# Side-chain edits in a minibinder against UPF0102 protein E5333_01665

The target is UPF0102 protein E5333_01665 from Muribaculaceae.

Target sequence: MARHNTLGKIGEDAACSYLAAKGYAIMERNARVGHLEIDIVAMVGPRLVCAEVKTRTAGAGFSGIEGITKAKIKSLVRAADAYVKSRNLPFEVQFDILLVSANDDGDIIEIEHIPDAFYPPF

Starting binder sequence: MSEILKRLLKQFDLLVDLLLERFKDDPDVQKYVSEAAKKAQELVKKLEKSKDKDEDDKKTRSTIAKYMHLLFQLYIEQEKERRRRRRRRRRR

All structures and outcomes described here are computational predictions, and none is measured.

## Y75G + I76L

The first candidate alters neighboring residues on the binder's third helix. Y75 hydrogen-bonds to the backbone of target N88 and rests on target L89 and P90, while I76 lies against target R87.

The pair greatly weakens the predicted interaction, so the starting sequence remains the working design. No reliable placement on the target emerges. Glycine removes the aromatic ring and also destabilizes helices, which makes it the likelier cause, but the leucine may contribute.

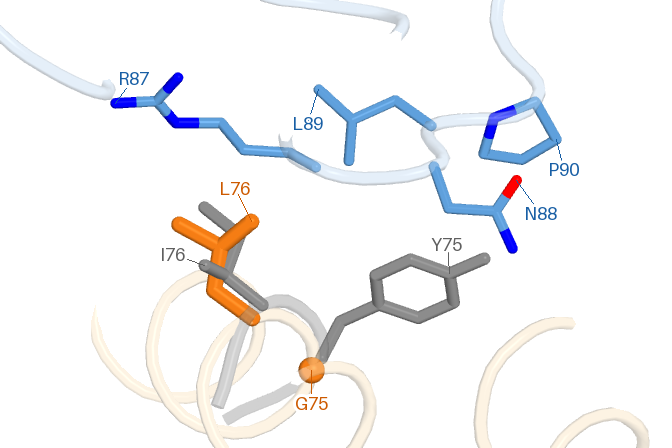
Y75G + I76L overlaid on the working design's pose near target R87, N88, L89 and P90, with old side chains gray, new ones orange and target residues blue. Throughout, dashed lines are the polar contacts of just the one model drawn; a bond that most other predictions lack is treated as absent in the text.

## R83K

Further along the third helix, binder R83 hydrogen-bonds to the backbone of target K85 and S86. The edit exchanges it for lysine.

Relative to the working design, R83K is predicted to bind about equally well, and it is not adopted. The lysine only grazes K85 and S86. Either the arginine's hydrogen bonds add little, or the retained positive charge is an adequate substitute.

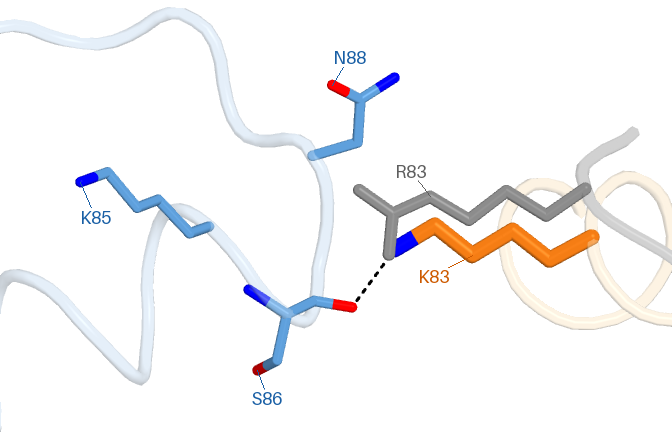
R83K beside target K85, S86 and N88.

## R22I

Binder R22, on the first helix, makes only glancing contact with target N88. Isoleucine replaces its long, charged side chain with a branched hydrocarbon.

The predicted verdict on R22I is unfavorable, and arginine stays. The candidate has no dependable binding pose. So faint an original contact does not explain the loss, although a hydrophobic residue may be poorly suited to this polar margin.

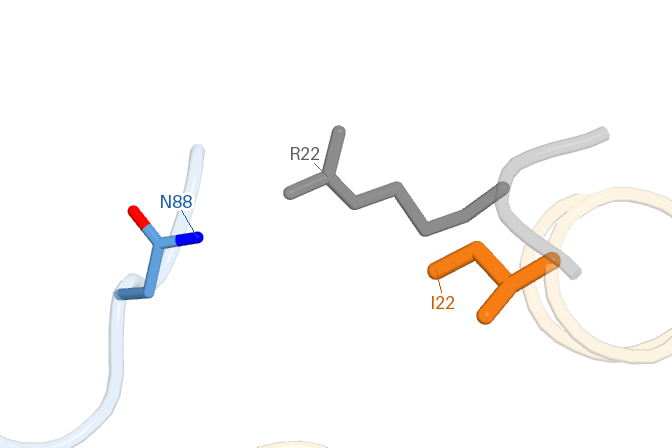
R22I and target N88.

## Y75A

This edit trims binder Y75 to a methyl group. The tyrosine covers target L89 and P90 and bonds to the backbone of target N88.

Y75A weakens the modelled interaction and is set aside, with the binder's position left uncertain. Because alanine favors helices, the loss probably reflects the missing side chain more than a disturbed fold. Aromatic rings pack well against proline, and a methyl group cannot cover the same stretch of loop.

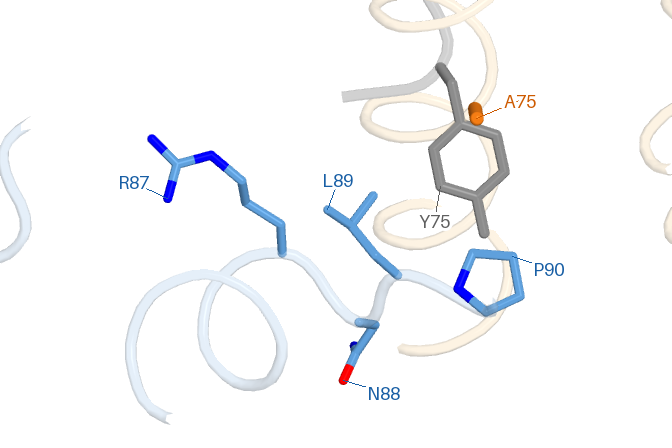
Y75A beside target R87, N88, L89 and P90.

## H69W + F72M

Both edits fall on the binder's third helix. H69 hydrogen-bonds to the backbone of target M27, and F72 sits among target M27, M43, L48 and L89.

This candidate is expected to bind far worse than the working design and is discarded. Its docking cannot be resolved with confidence. Flexible methionine may fill the hydrophobic patch less well than a flat ring, and tryptophan may be too bulky beside the target's strand, but the two effects cannot be separated.

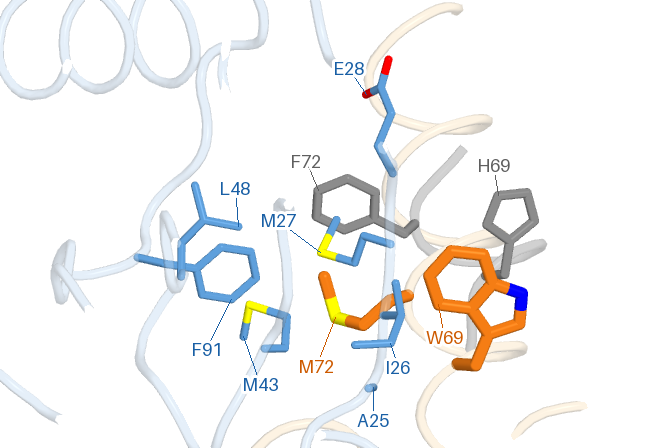
H69W + F72M among target A25, I26, M27, E28, M43, L48 and F91.

## L8N + H69F

Binder L8, on the first helix, rests against target A25, and binder H69 bonds to the backbone of target M27. The edits make the former polar and the latter nonpolar.

For this pair the computed verdict is unfavorable, and neither edit is kept. No trustworthy pose is found. Asparagine is a poor partner for an alanine methyl group, and phenylalanine places a larger, nonpolar ring near the target's backbone. Either could account for the decline.

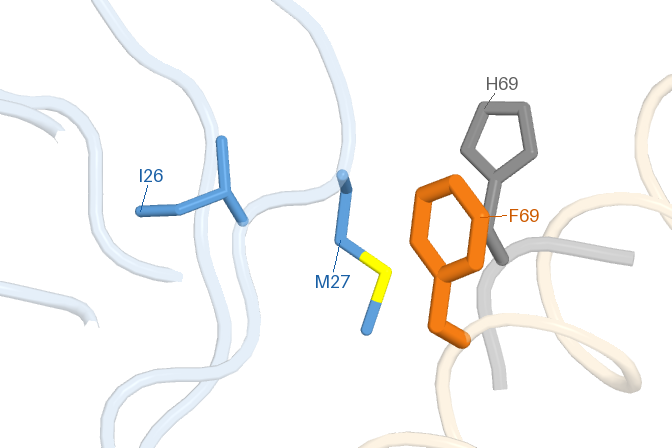
H69F beside target I26 and M27.

## F72K

Here binder F72 alone becomes lysine. Its ring occupies the hydrophobic patch formed by target M27, M43, L48 and L89.

F72K severely weakens the predicted interaction, and phenylalanine is retained. The candidate lacks a convincing bound arrangement. Lysine would bring a charge among side chains that cannot compensate for its lost water, while also giving up the ring's broad packing surface. The result suggests that position 72 anchors the interface.

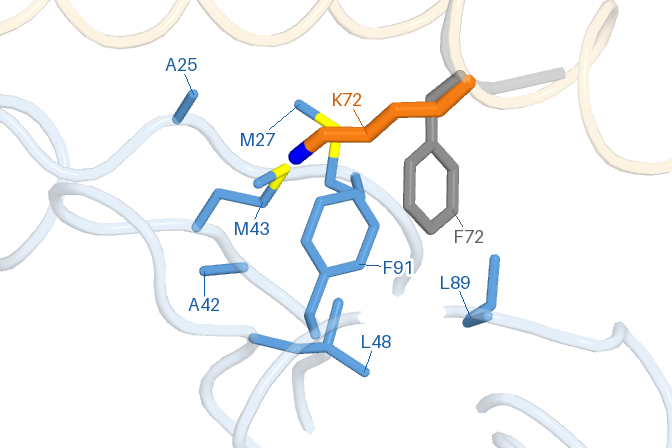
F72K overlaid on the working design's pose among target A25, M27, A42, M43, L48, L89 and F91.

## F72M + E79N

Methionine at binder position 72, where the ring meets target M27, M43, L48 and L89, is now paired with an edit two turns along the helix. There, E79 touches and hydrogen-bonds to target N88.

Compared with the working design, the pair is predicted to bind worse, so it is dropped. Its placement is unresolved. Asparagine may be too short to reach N88. Both candidates containing F72M lose ground, which is consistent with a preference for the ring, though neither isolates that edit.

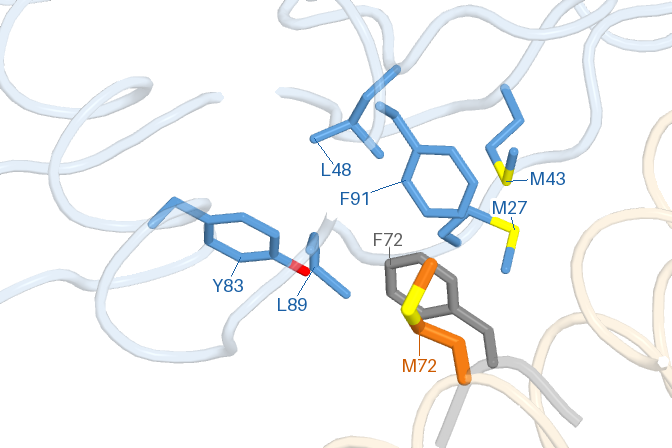
F72M among target M27, M43, L48, Y83, L89 and F91.

## I4M + Q11H

On the binder's first helix, I4 contacts target A21. Q11 lies along target V44 and G45 and hydrogen-bonds to the backbone of target G23.

The prediction for I4M + Q11H is unfavorable, leaving the working design unchanged. The complex takes no well-defined form. A rigid histidine ring may fit badly where the helix passes close to the target's backbone, although altered packing at position 4 could also be responsible.

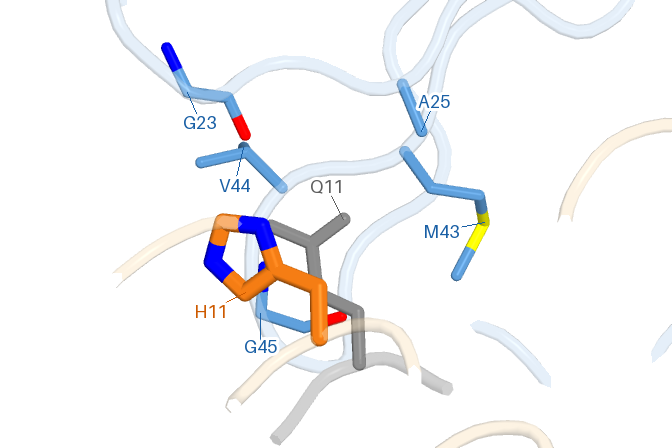
Q11H near target G23, A25, M43, V44 and G45.

## K10E + L14Y

These edits lie one turn apart on the binder's first helix. K10 has no persistent contact with the target, whereas L14 leans on target P46.

Together they strengthen the predicted interaction, and this candidate becomes the working design. Y14 now meets target F91, as does binder F72, while E10 still has no stable partner. A cluster of aromatic rings around F91 is a plausible source of the gain, but the charge reversal at position 10 may share the credit.

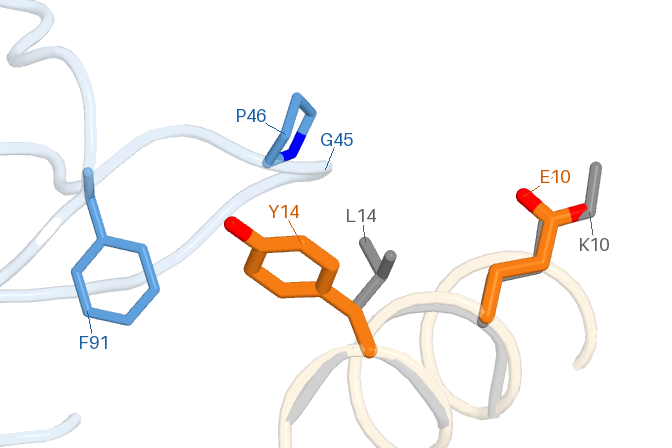
K10E + L14Y near target G45, P46 and F91.

## H69K

In the new working design, binder H69 both lies against target M27 and hydrogen-bonds to its backbone. This edit introduces lysine.

H69K is expected to bind better than the working design and is carried forward. K69 keeps the packing against M27 without the hydrogen bond, so that bond appears dispensable. A slender, flexible chain can lie along methionine with its charge in solvent, which may suit this site better than the rings of histidine, phenylalanine or tryptophan.

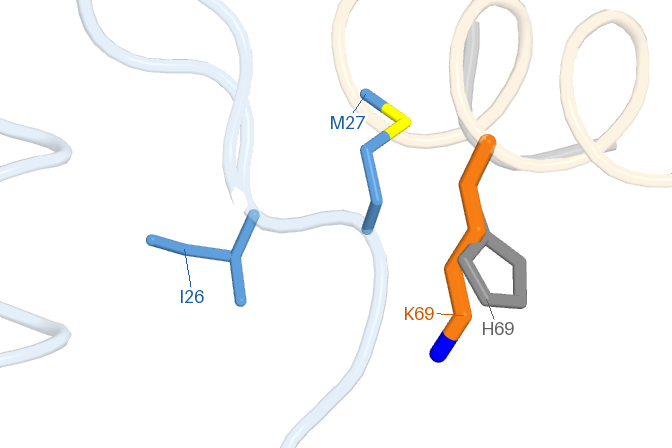
H69K beside target I26 and M27.

## M68Y

Binder M68, on the third helix, lies across target A25 and M27. The edit puts a tyrosine in its place.

The computed verdict is strongly unfavorable, and the edit is rejected. Y68 retains both contacts and reaches target M43 as well, but binder L15 and L18 lose their hold on target F91. The ring may act as a wedge that shifts the binder, so that extra local contact comes at the expense of packing elsewhere.

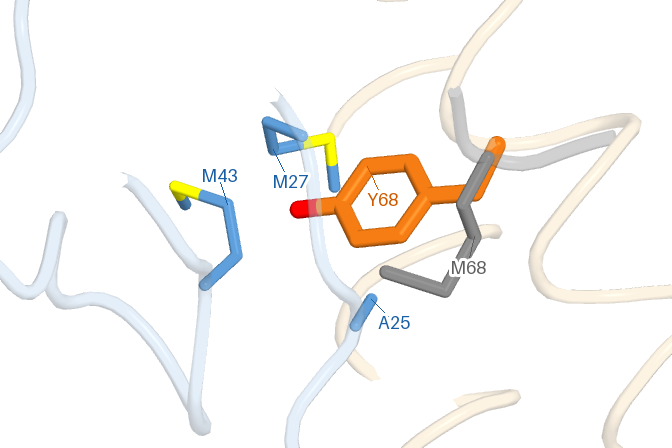
M68Y against target A25, M27 and M43.

## Q11Y + Y75A

This candidate adds a tyrosine to the binder's first helix and removes one from its third. Q11 runs alongside target V44 and G45, and Y75 covers target L89 and P90 and bonds to the backbone of target N88.

The combination sharply weakens the modelled interaction and is not kept. No credible pose results. Y75A is already unfavorable alone in the starting design, and a ring at position 11 may add crowding, as suspected for histidine.

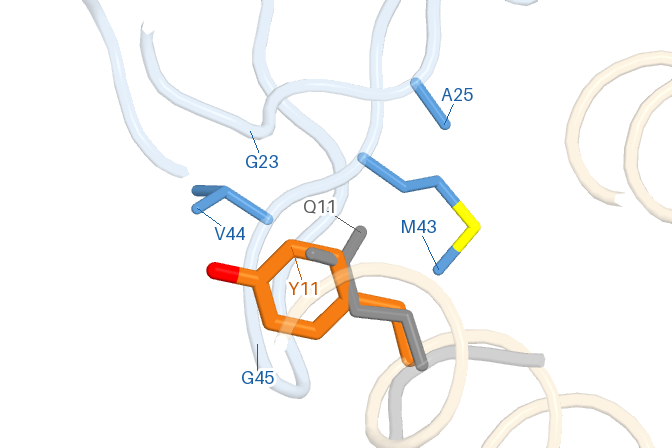
Q11Y near target G23, A25, M43, V44 and G45.

## M68E

Binder M68, which contacts target A25 and M27, is changed to glutamate, a charged residue of similar length.

Relative to the working design, M68E is predicted to bind better, and it is adopted. E68 touches A25 but no longer M27, and binder L8 gains contact with target G23. Together with the tyrosine result, this suggests that modest bulk here lets the first helix settle against the target. The contacts reveal no specific role for the negative charge.

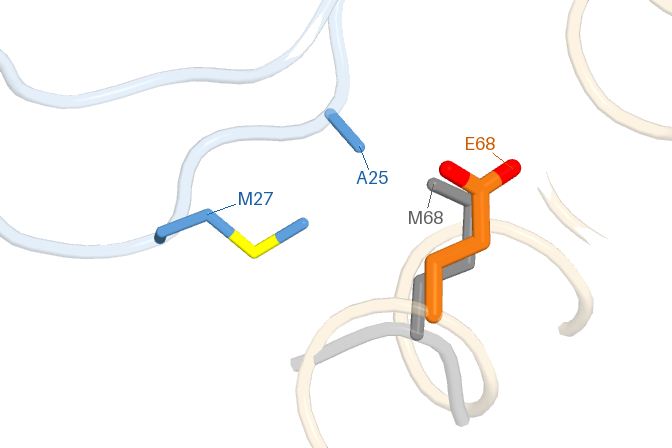
M68E beside target A25 and M27.

## Y75D + I76Y

Binder Y75 rests on target L89 and P90, and binder I76 on target R87. The edits put aspartate at the first position and tyrosine at the second.

The predicted verdict is heavily unfavorable, so both original residues stay. The binder cannot be placed with any certainty. Aspartate is short, charged and ill matched to leucine and proline, and a tyrosine one residue along points in a different direction. It apparently cannot replace the lost ring and may carry a cost of its own.

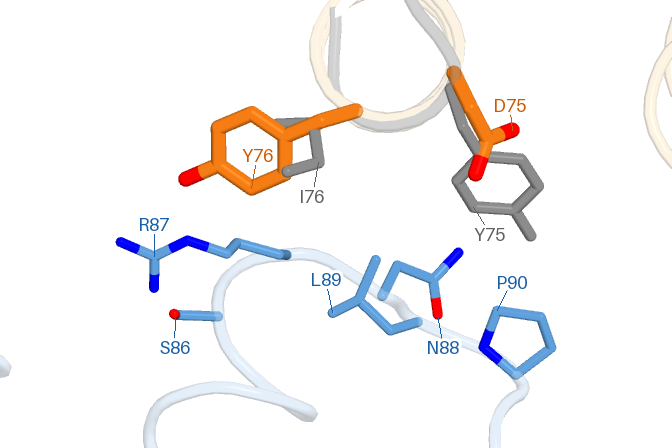
Y75D + I76Y overlaid on the working design's pose near target S86, R87, N88, L89 and P90.

## Q11G + R61M

Binder Q11 now lies against target V44 and G45 and hydrogen-bonds to the G45 backbone. Binder R61, on the third helix, has no lasting target contact.

These edits strengthen the predicted interaction, and both enter the working design. G11 only brushes target G45, and M61 only skims target A20 and A21. Elsewhere, binder E10 comes to rest on G45 and binder E68 on target M27. Removing the side chain at position 11 may allow a closer approach, in keeping with the results for rings there, but the contribution of R61M is not separable.

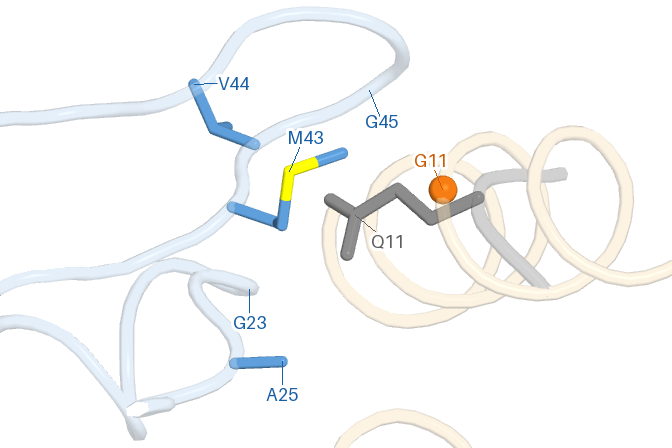
Q11G near target G23, A25, M43, V44 and G45.

## E68R + K69R

Binder E68 touches target A25 and M27, and binder K69 lies along the same methionine. Both become arginine.

This candidate is predicted to bind far worse than the working design and is discarded. It yields no reliable pose. The edits reverse the charge at position 68 and place bulky guanidinium groups side by side. Crowding would agree with the M68Y result, though charge may matter too, and neither arginine is tested alone.

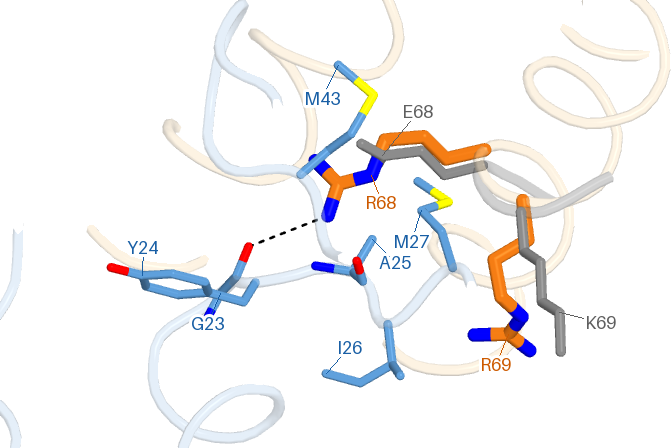
E68R + K69R near target G23, Y24, A25, I26, M27 and M43.

## The resulting design

The best design overall carries K10E + Q11G + L14Y + R61M + M68E + H69K. It is predicted to bind far better than the starting sequence, and its interface is modelled with confidence.

Final binder sequence: MSEILKRLLEGFDYLVDLLLERFKDDPDVQKYVSEAAKKAQELVKKLEKSKDKDEDDKKTMSTIAKYEKLLFQLYIEQEKERRRRRRRRRRR

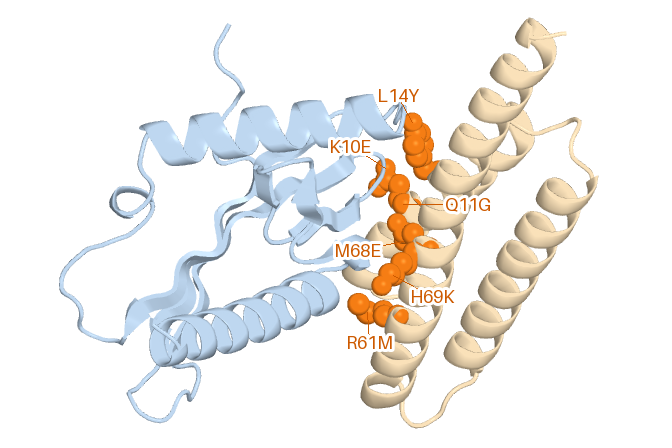
The whole final complex, with the target pale blue, the binder pale orange and side chains that differ from the start as orange spheres.

## What the target wants from a binder

The predictions favor an aromatic, hydrophobic center. Binder F72 fills the patch formed by target M27, M43, L48, L89 and F91, and Y75 covers target L89 and P90. Every candidate that replaces either ring fares worse. From the first helix, Y14, L15 and L18 gather around target F91, with Y14 also reaching target P46.

Around this center, the predictions favor restraint in size. Position 11 does best as glycine, although only in company with R61M. Beside target A25 and M27, glutamate at position 68 and lysine at position 69 give unbranched chains for packing with ends that tolerate solvent. At the margins, the favored design keeps L8 on target G23 and A25, I76 on target R87, and hydrogen bonds from R7 to the backbone of target K22 and from E79 to target N88. These residues are not tested individually. Position 83 accepts either arginine or lysine.

The predictions argue against a charge at position 72, a small residue at 75, tyrosine at 68 and isoleucine at 22. On the weaker evidence of paired edits, they also discourage rings at 11, large rings at 69 and adjacent arginines at 68 and 69. Overall, they favor close nonpolar fit over preserving every hydrogen bond.